Interviewer: The target is an SRPBCC family protein from the Terrabacteria group.

Target sequence: MSTSESAVISVTIDAPFAKVAADLADPYTHSEWATEFIAGPAIAGPEEGTVIVPVPAMGGPTRYKVDADIQRGIIDLYLAPGDAPFGPPLPVRLVTNGDGVDVLWVLGRNEMMDDAAWSGAQASMARELEGLKARHEV

Starting minibinder: SREKLSEEEQKDVLEAVKKYVKENGLTEKYVAFELIKDGKRYNISYLIINDEDVVVMAYYKDENGEKKYLSEKVPIEELLQ

Predicted starting complex, target first:
Amino acid sequence: MSTSESAVISVTIDAPFAKVAADLADPYTHSEWATEFIAGPAIAGPEEGTVIVPVPAMGGPTRYKVDADIQRGIIDLYLAPGDAPFGPPLPVRLVTNGDGVDVLWVLGRNEMMDDAAWSGAQASMARELEGLKARHEV
Amino acid sequence: SREKLSEEEQKDVLEAVKKYVKENGLTEKYVAFELIKDGKRYNISYLIINDEDVVVMAYYKDENGEKKYLSEKVPIEELLQ
């Protein structure tokens, strides 16, 4: 039993909480802003609520689903490469910030990441979250 | 945002998938392999998602390090031709 290094990457969005939460709860939309991680549009998956997204870092076709409690700002993301079983969730949390919302994205460092890969993943996530912000602040 | 494969490149990828299926059968749910063509190293994969459809995905890195991709749902009947 051990713990791994983690980081929280966040963005503040001047847009309604419910709008941002509903967008994050919909796995079909994530390819429109997470463009460094997801290489193309989502395709309907075989199970209800699941999509297939192209994720090169996970070997291509990746099953993707979102388990959300929008009112509480809880967004749990599940990814599984190919036909593998889903692992534990990737947590996203939304916090009210005045008339807007803070989006907090937790990244965990796995054993395959050296310092450069870990730093690059954090920088990549920060850039993608700026894309999410821009998407909502039109 | 990421750039799609050209129509010619998509045809090359789909022909490679058809060849793979002809030689190996459509027995494994998830398959990944490489195609080297015209100086491009394609990473190709597919996932059978139901009795009728396969999701085909591919990418390669161009001269500038930019990734170009394909992500398409393809009828199984088309792959068996």

All structures and changes in binding discussed here are computed, not measured.

What happens in the first round, with T27K in the binder?

Designer: T27K ranks about level with the starting design, which remains the template, meaning the best design so far. Neither threonine nor lysine makes lasting contact with the target from this loop. Binder R2 loses its hydrogen bond to the backbone of target T35, at no evident cost.

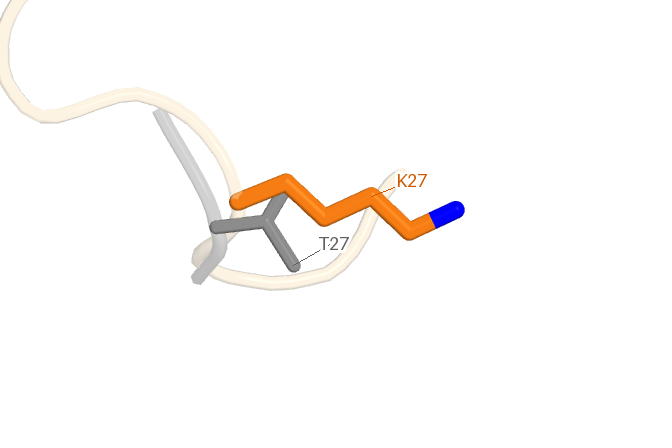
T27K, with the old side chain gray and the new one orange; target residues, blue in close-ups, are too distant to appear here. Here and below, any dashes link polar atoms that lie close in one sampled model; a bond that most other predictions lack is treated as absent in the text.

Interviewer: What does R2N do?

Designer: The modelled interaction gets much stronger, and R2N enters the template. In this loop, arginine hydrogen-bonds to the backbone of target T35 and rests against T35 and A39. Asparagine gives up the packing against T35 but bonds to the backbones of both T35 and A39. Its short amide, able to donate and accept hydrogen bonds, probably suits this exposed main chain. Binder I49 also gains contact with target I52.

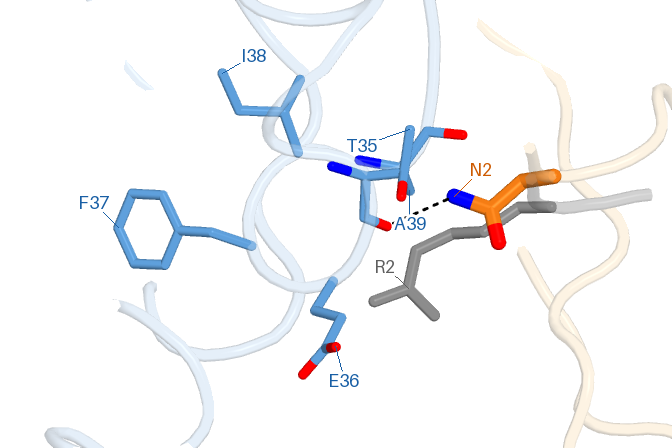
R2N beside target residues T35 through A39.

Interviewer: And E72R, in the binder's fourth strand?

Designer: It ranks lower, so glutamate stays. Either side chain only grazes target I43, and the contacts do not explain why reversing the charge is costly.

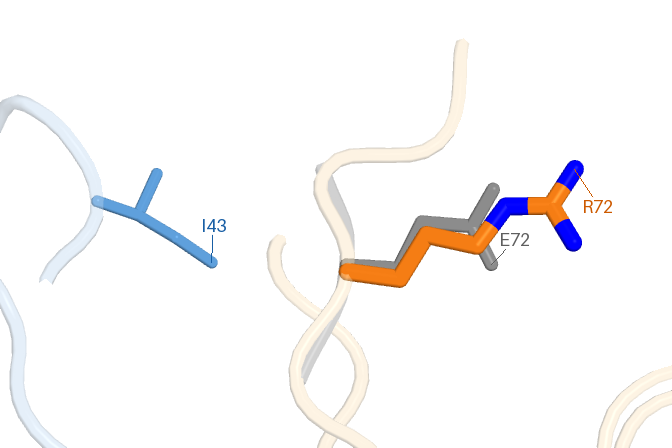
E72R with target I43.

Interviewer: How does Y30A fare?

Designer: Y30A is predicted to bind worse and is dropped. From the first strand, tyrosine lies against target P61 and G82 and hydrogen-bonds to the backbone of G59. Alanine merely skims target G82 and D83, and binder I49 loses target I52. A methyl group probably leaves uncovered the surface that the ring occupies.

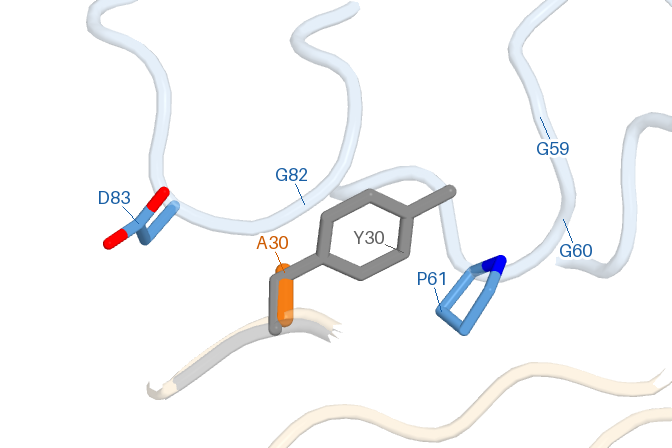
Y30A among target G59, P61, G82 and D83.

Interviewer: What about the replacement E28K?

Designer: The modelled interaction gets weaker, and the template keeps E28. Neither residue at this loop position touches the target consistently, so direct contacts offer no explanation.

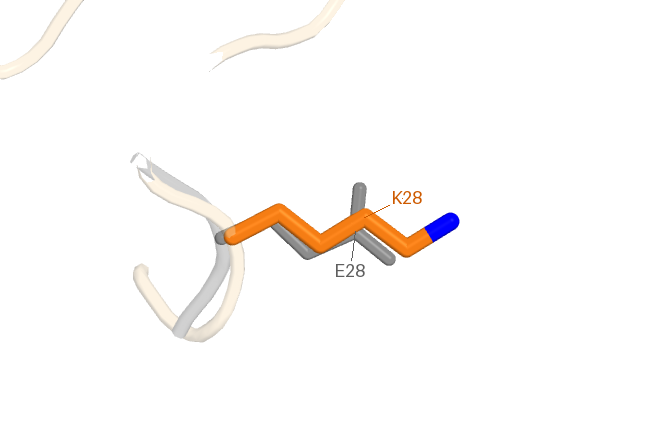
E28K, with no target residue near enough to show.

Interviewer: What comes of Y69E?

Designer: It is predicted to be severely damaging and is not kept. Tyrosine on the fourth strand covers target A39, G40 and P41, whereas with glutamate the binder cannot be placed reliably. That stretch has no charged side chain to pair with a carboxylate, and plausibly prefers a broad ring.

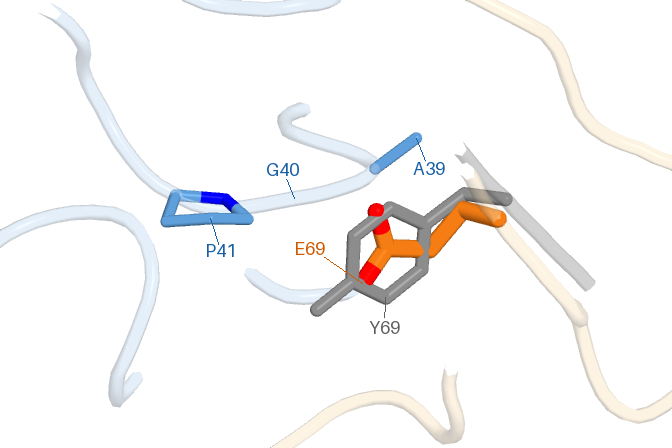
Y69E next to target A39, G40 and P41.

Interviewer: And Y59T, on the third strand?

Designer: The modelled interface improves greatly, so Y59T joins R2N in the template. Tyrosine leans on target P56, while threonine only brushes P56 and A39. Meanwhile, binder K67 leaves target P56, settles against A39 and hydrogen-bonds to the backbone of E36. The benefit may therefore be indirect, with the smaller residue letting a neighbour find a better position.

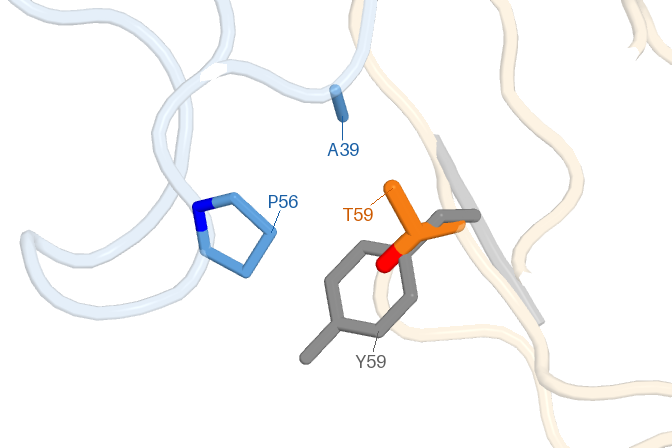
Y59T with target A39 and P56.

Interviewer: Where does Y30F rank?

Designer: About the same as the template, which retains tyrosine. Phenylalanine lacks the hydrogen bond to target G59 but still lies against G59, P61 and G82. Taken with Y30A, this suggests that the ring matters more than its hydroxyl.

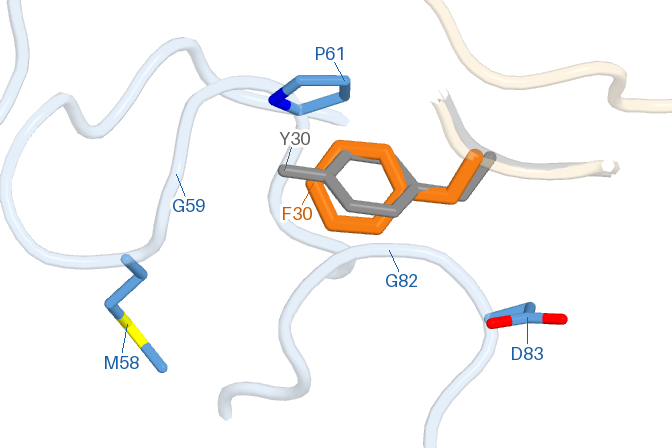
Y30F among target M58, G59, P61, G82 and D83.

Interviewer: What is the prediction for V55E?

Designer: It ranks far lower, and valine stays. From the third strand, valine nestles against target I43 and I52. Glutamate yields no dependable model of the complex, so its contacts are unknown, but burying a charge against isoleucines would be expected to be costly.

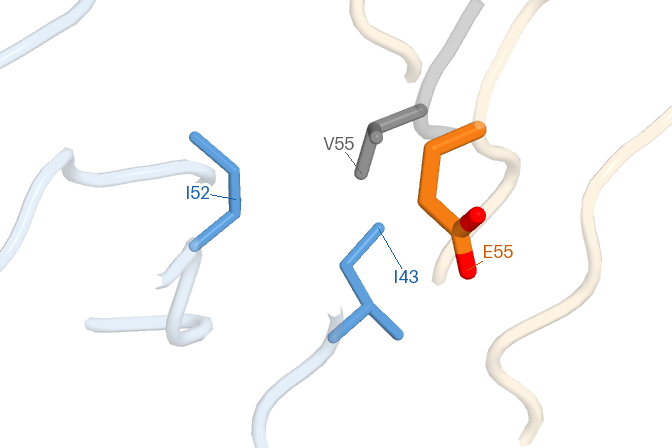
V55E beside target I43 and I52.

Interviewer: How does E72R behave on the current template?

Designer: This time it is predicted to be tolerated, with no gain to carry forward. Both residues again make only glancing contact with target I43. The template has acquired Y59T since the earlier round, so the effect may depend on background, though the contacts do not show how.

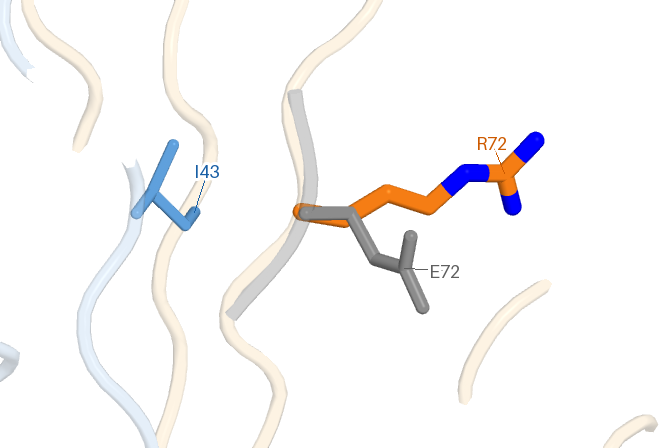
E72R near target I43.

Interviewer: What about S1H, at the binder's amino terminus?

Designer: Predicted binding is essentially unchanged, and serine remains. Serine grazes target T35, and histidine extends that light touch to E32, apparently too loosely to matter.

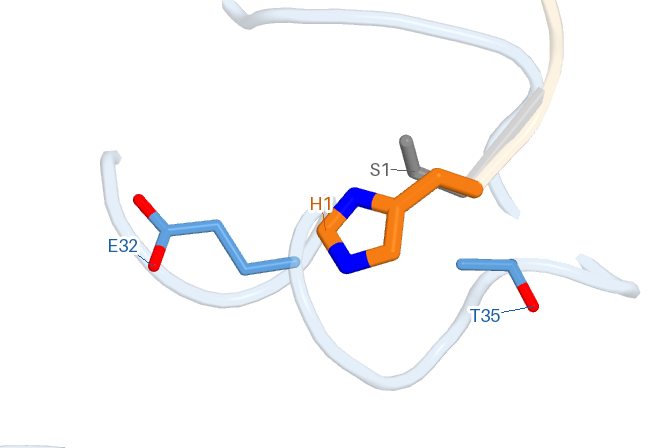
S1H with target E32 and T35.

Interviewer: What follows from K73Y?

Designer: The modelled interface deteriorates sharply, so lysine is retained. Both residues meet target I43 from the fourth strand, and tyrosine adds a hydrogen bond to the backbone of A44. However, binder L47 loses contact with target R63. Fitting the ring may disturb the interface elsewhere, and a new hydrogen bond evidently need not bring a net gain.

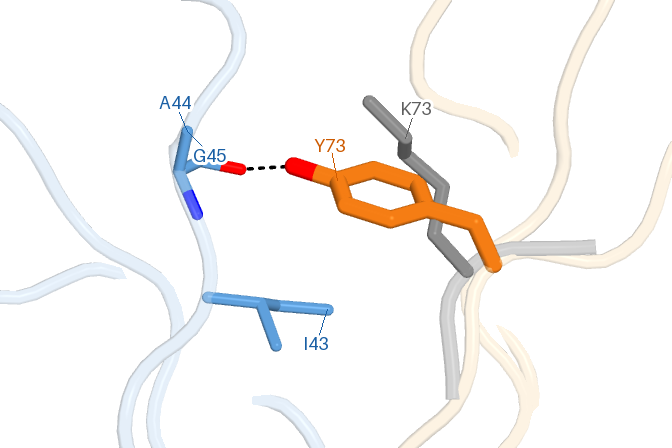
K73Y alongside target I43, A44 and G45.

Interviewer: And S45G, in the second strand?

Designer: S45G is predicted to be advantageous and is added to the template. Serine sits against target P61, while glycine scarcely reaches P61 and G59. Other binder residues gain contacts: L47 with target I52, M57 with target I43, and T59 with target P56. Removing the side chain seems to let the sheet settle closer.

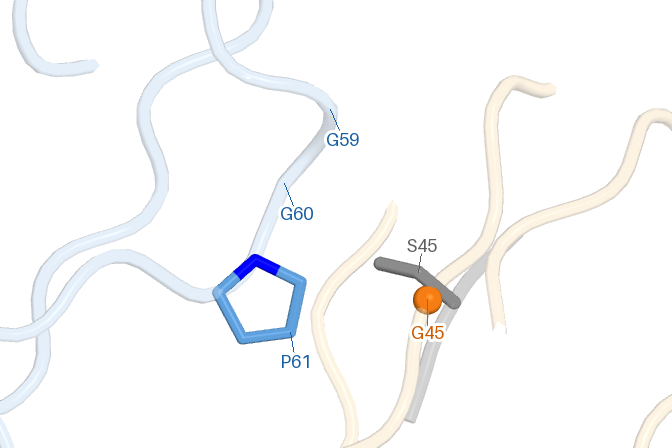
S45G facing target G59, G60 and P61.

Interviewer: How does N2T compare?

Designer: It is predicted to bind much worse, so asparagine stays. Threonine preserves the packing and backbone hydrogen bond at target A39 but loses the bond to T35. Since arginine bonds only to T35, asparagine's advantage may lie in bridging these backbone sites.

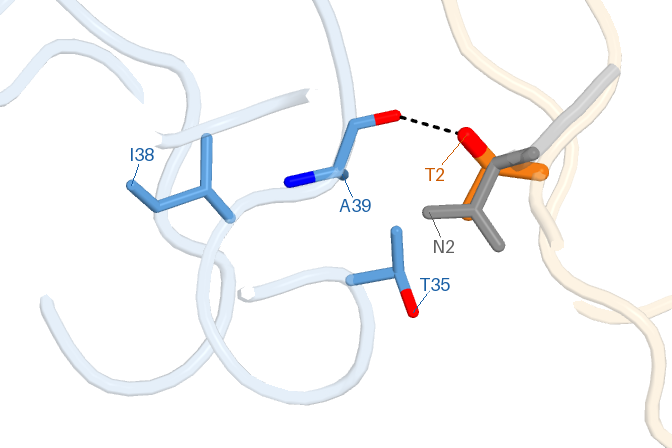
N2T with target T35, I38 and A39.

Interviewer: What does S1Q change?

Designer: The ranking hardly moves, and the template is unaltered. Where serine skims target T35, glutamine skims S31 and E32 as well. As with histidine, extra reach at the terminus produces no firm contact.

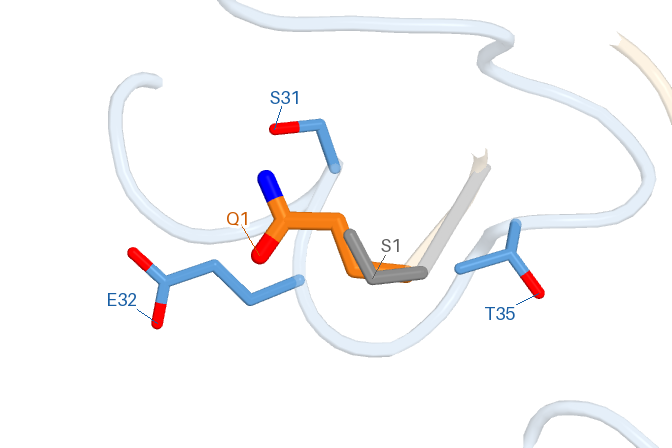
S1Q near target S31, E32 and T35.

Interviewer: What happens with M57Q?

Designer: The modelled interaction is about as strong, and methionine is kept. From the third strand, methionine touches target I43, I52, V53, P54 and P61. Glutamine holds all but I43 and adds a hydrogen bond to the I52 backbone. Binder S71 gains packing against target P41, while binder T59 loses target P56. These gains and losses may roughly cancel.

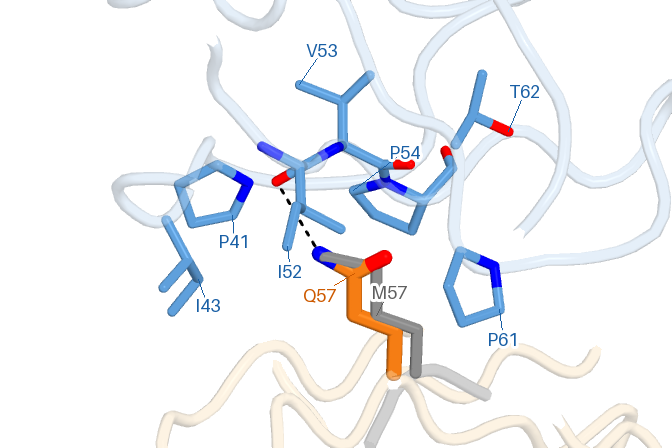
M57Q amid target P41, I43, I52, V53, P54 and P61.

Interviewer: And the replacement T59L?

Designer: T59L ranks far lower and is discarded. Leucine contacts target P56 just as threonine does, but binder M57 loses target I43. With tyrosine also disfavored here, the likely lesson is that larger side chains interfere with how their neighbours fit.

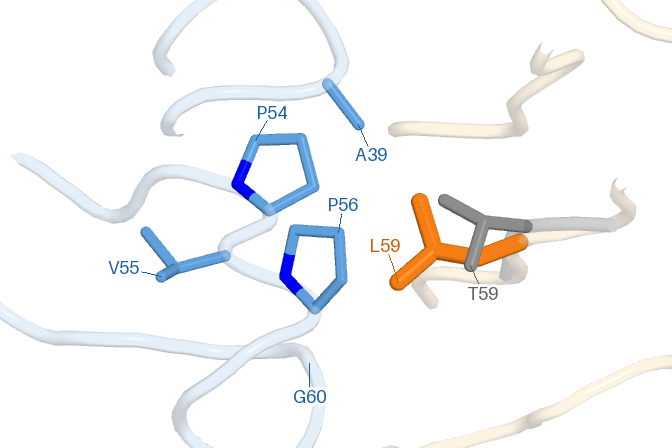
T59L with target A39, P54, V55 and P56.

Interviewer: How does S71M turn out?

Designer: The modelled interaction gets much weaker, and serine stays. On the fourth strand, serine hydrogen-bonds to the backbone of target P41. Methionine trades that bond for contact with target I43, I52, V53 and P54, all partners of binder M57, which now loses I43. It probably competes for space that is already filled.

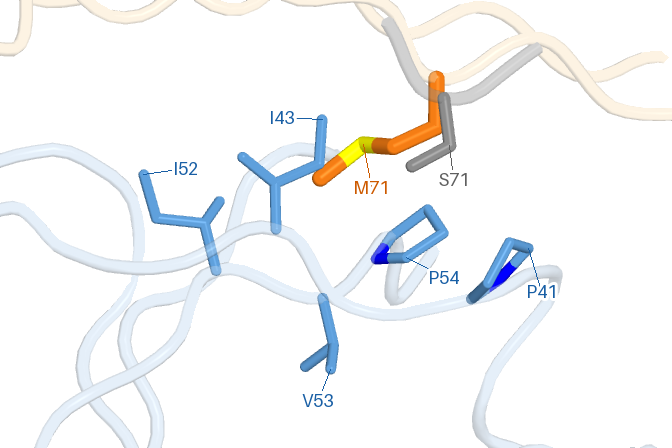
S71M among target P41, I43, I52, V53 and P54.

Interviewer: Which design is best overall?

Designer: The one carrying R2N/S45G/Y59T. It ranks far higher than the start, and its interface is predicted with confidence.

Final sequence: SNEKLSEEEQKDVLEAVKKYVKENGLTEKYVAFELIKDGKRYNIGYLIINDEDVVVMATYKDENGEKKYLSEKVPIEELLQ

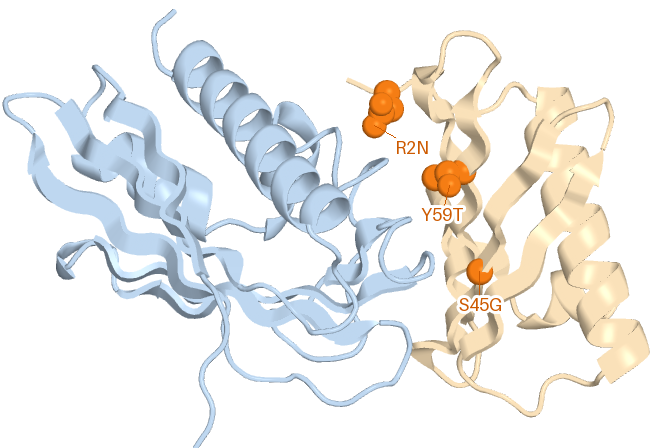
The final complex, with the target pale blue, the binder pale orange and the side chains changed by R2N/S45G/Y59T as orange spheres.

Interviewer: What does this target want from a binder?

Designer: The predictions favor a sheet that fits closely over the target's isoleucines and prolines. Binder L47, V55 and M57 form its nonpolar centre, covering target I43, I52 and P61, although glutamine is tolerated at 57. Rings are favored at binder 30, by target P61 and G82, and at binder 69, over target A39 to P41.

Around them, the models favor polar side chains that reach the target's backbone: binder N2 to T35 and A39, binder K67 to E36, and binder S71 to P41. Small residues do best at binder 45 and 59, where glycine and threonine appear to give their neighbours room.

The predictions argue against glutamate at binder 55 or 69, removing the ring at 30, arginine or threonine at 2, added bulk at 59 or 71, and tyrosine at 73. Charge reversals at 28 and 72 bring no predicted benefit and can be costly. A new contact is best weighed against what the rest of the interface gives up for it.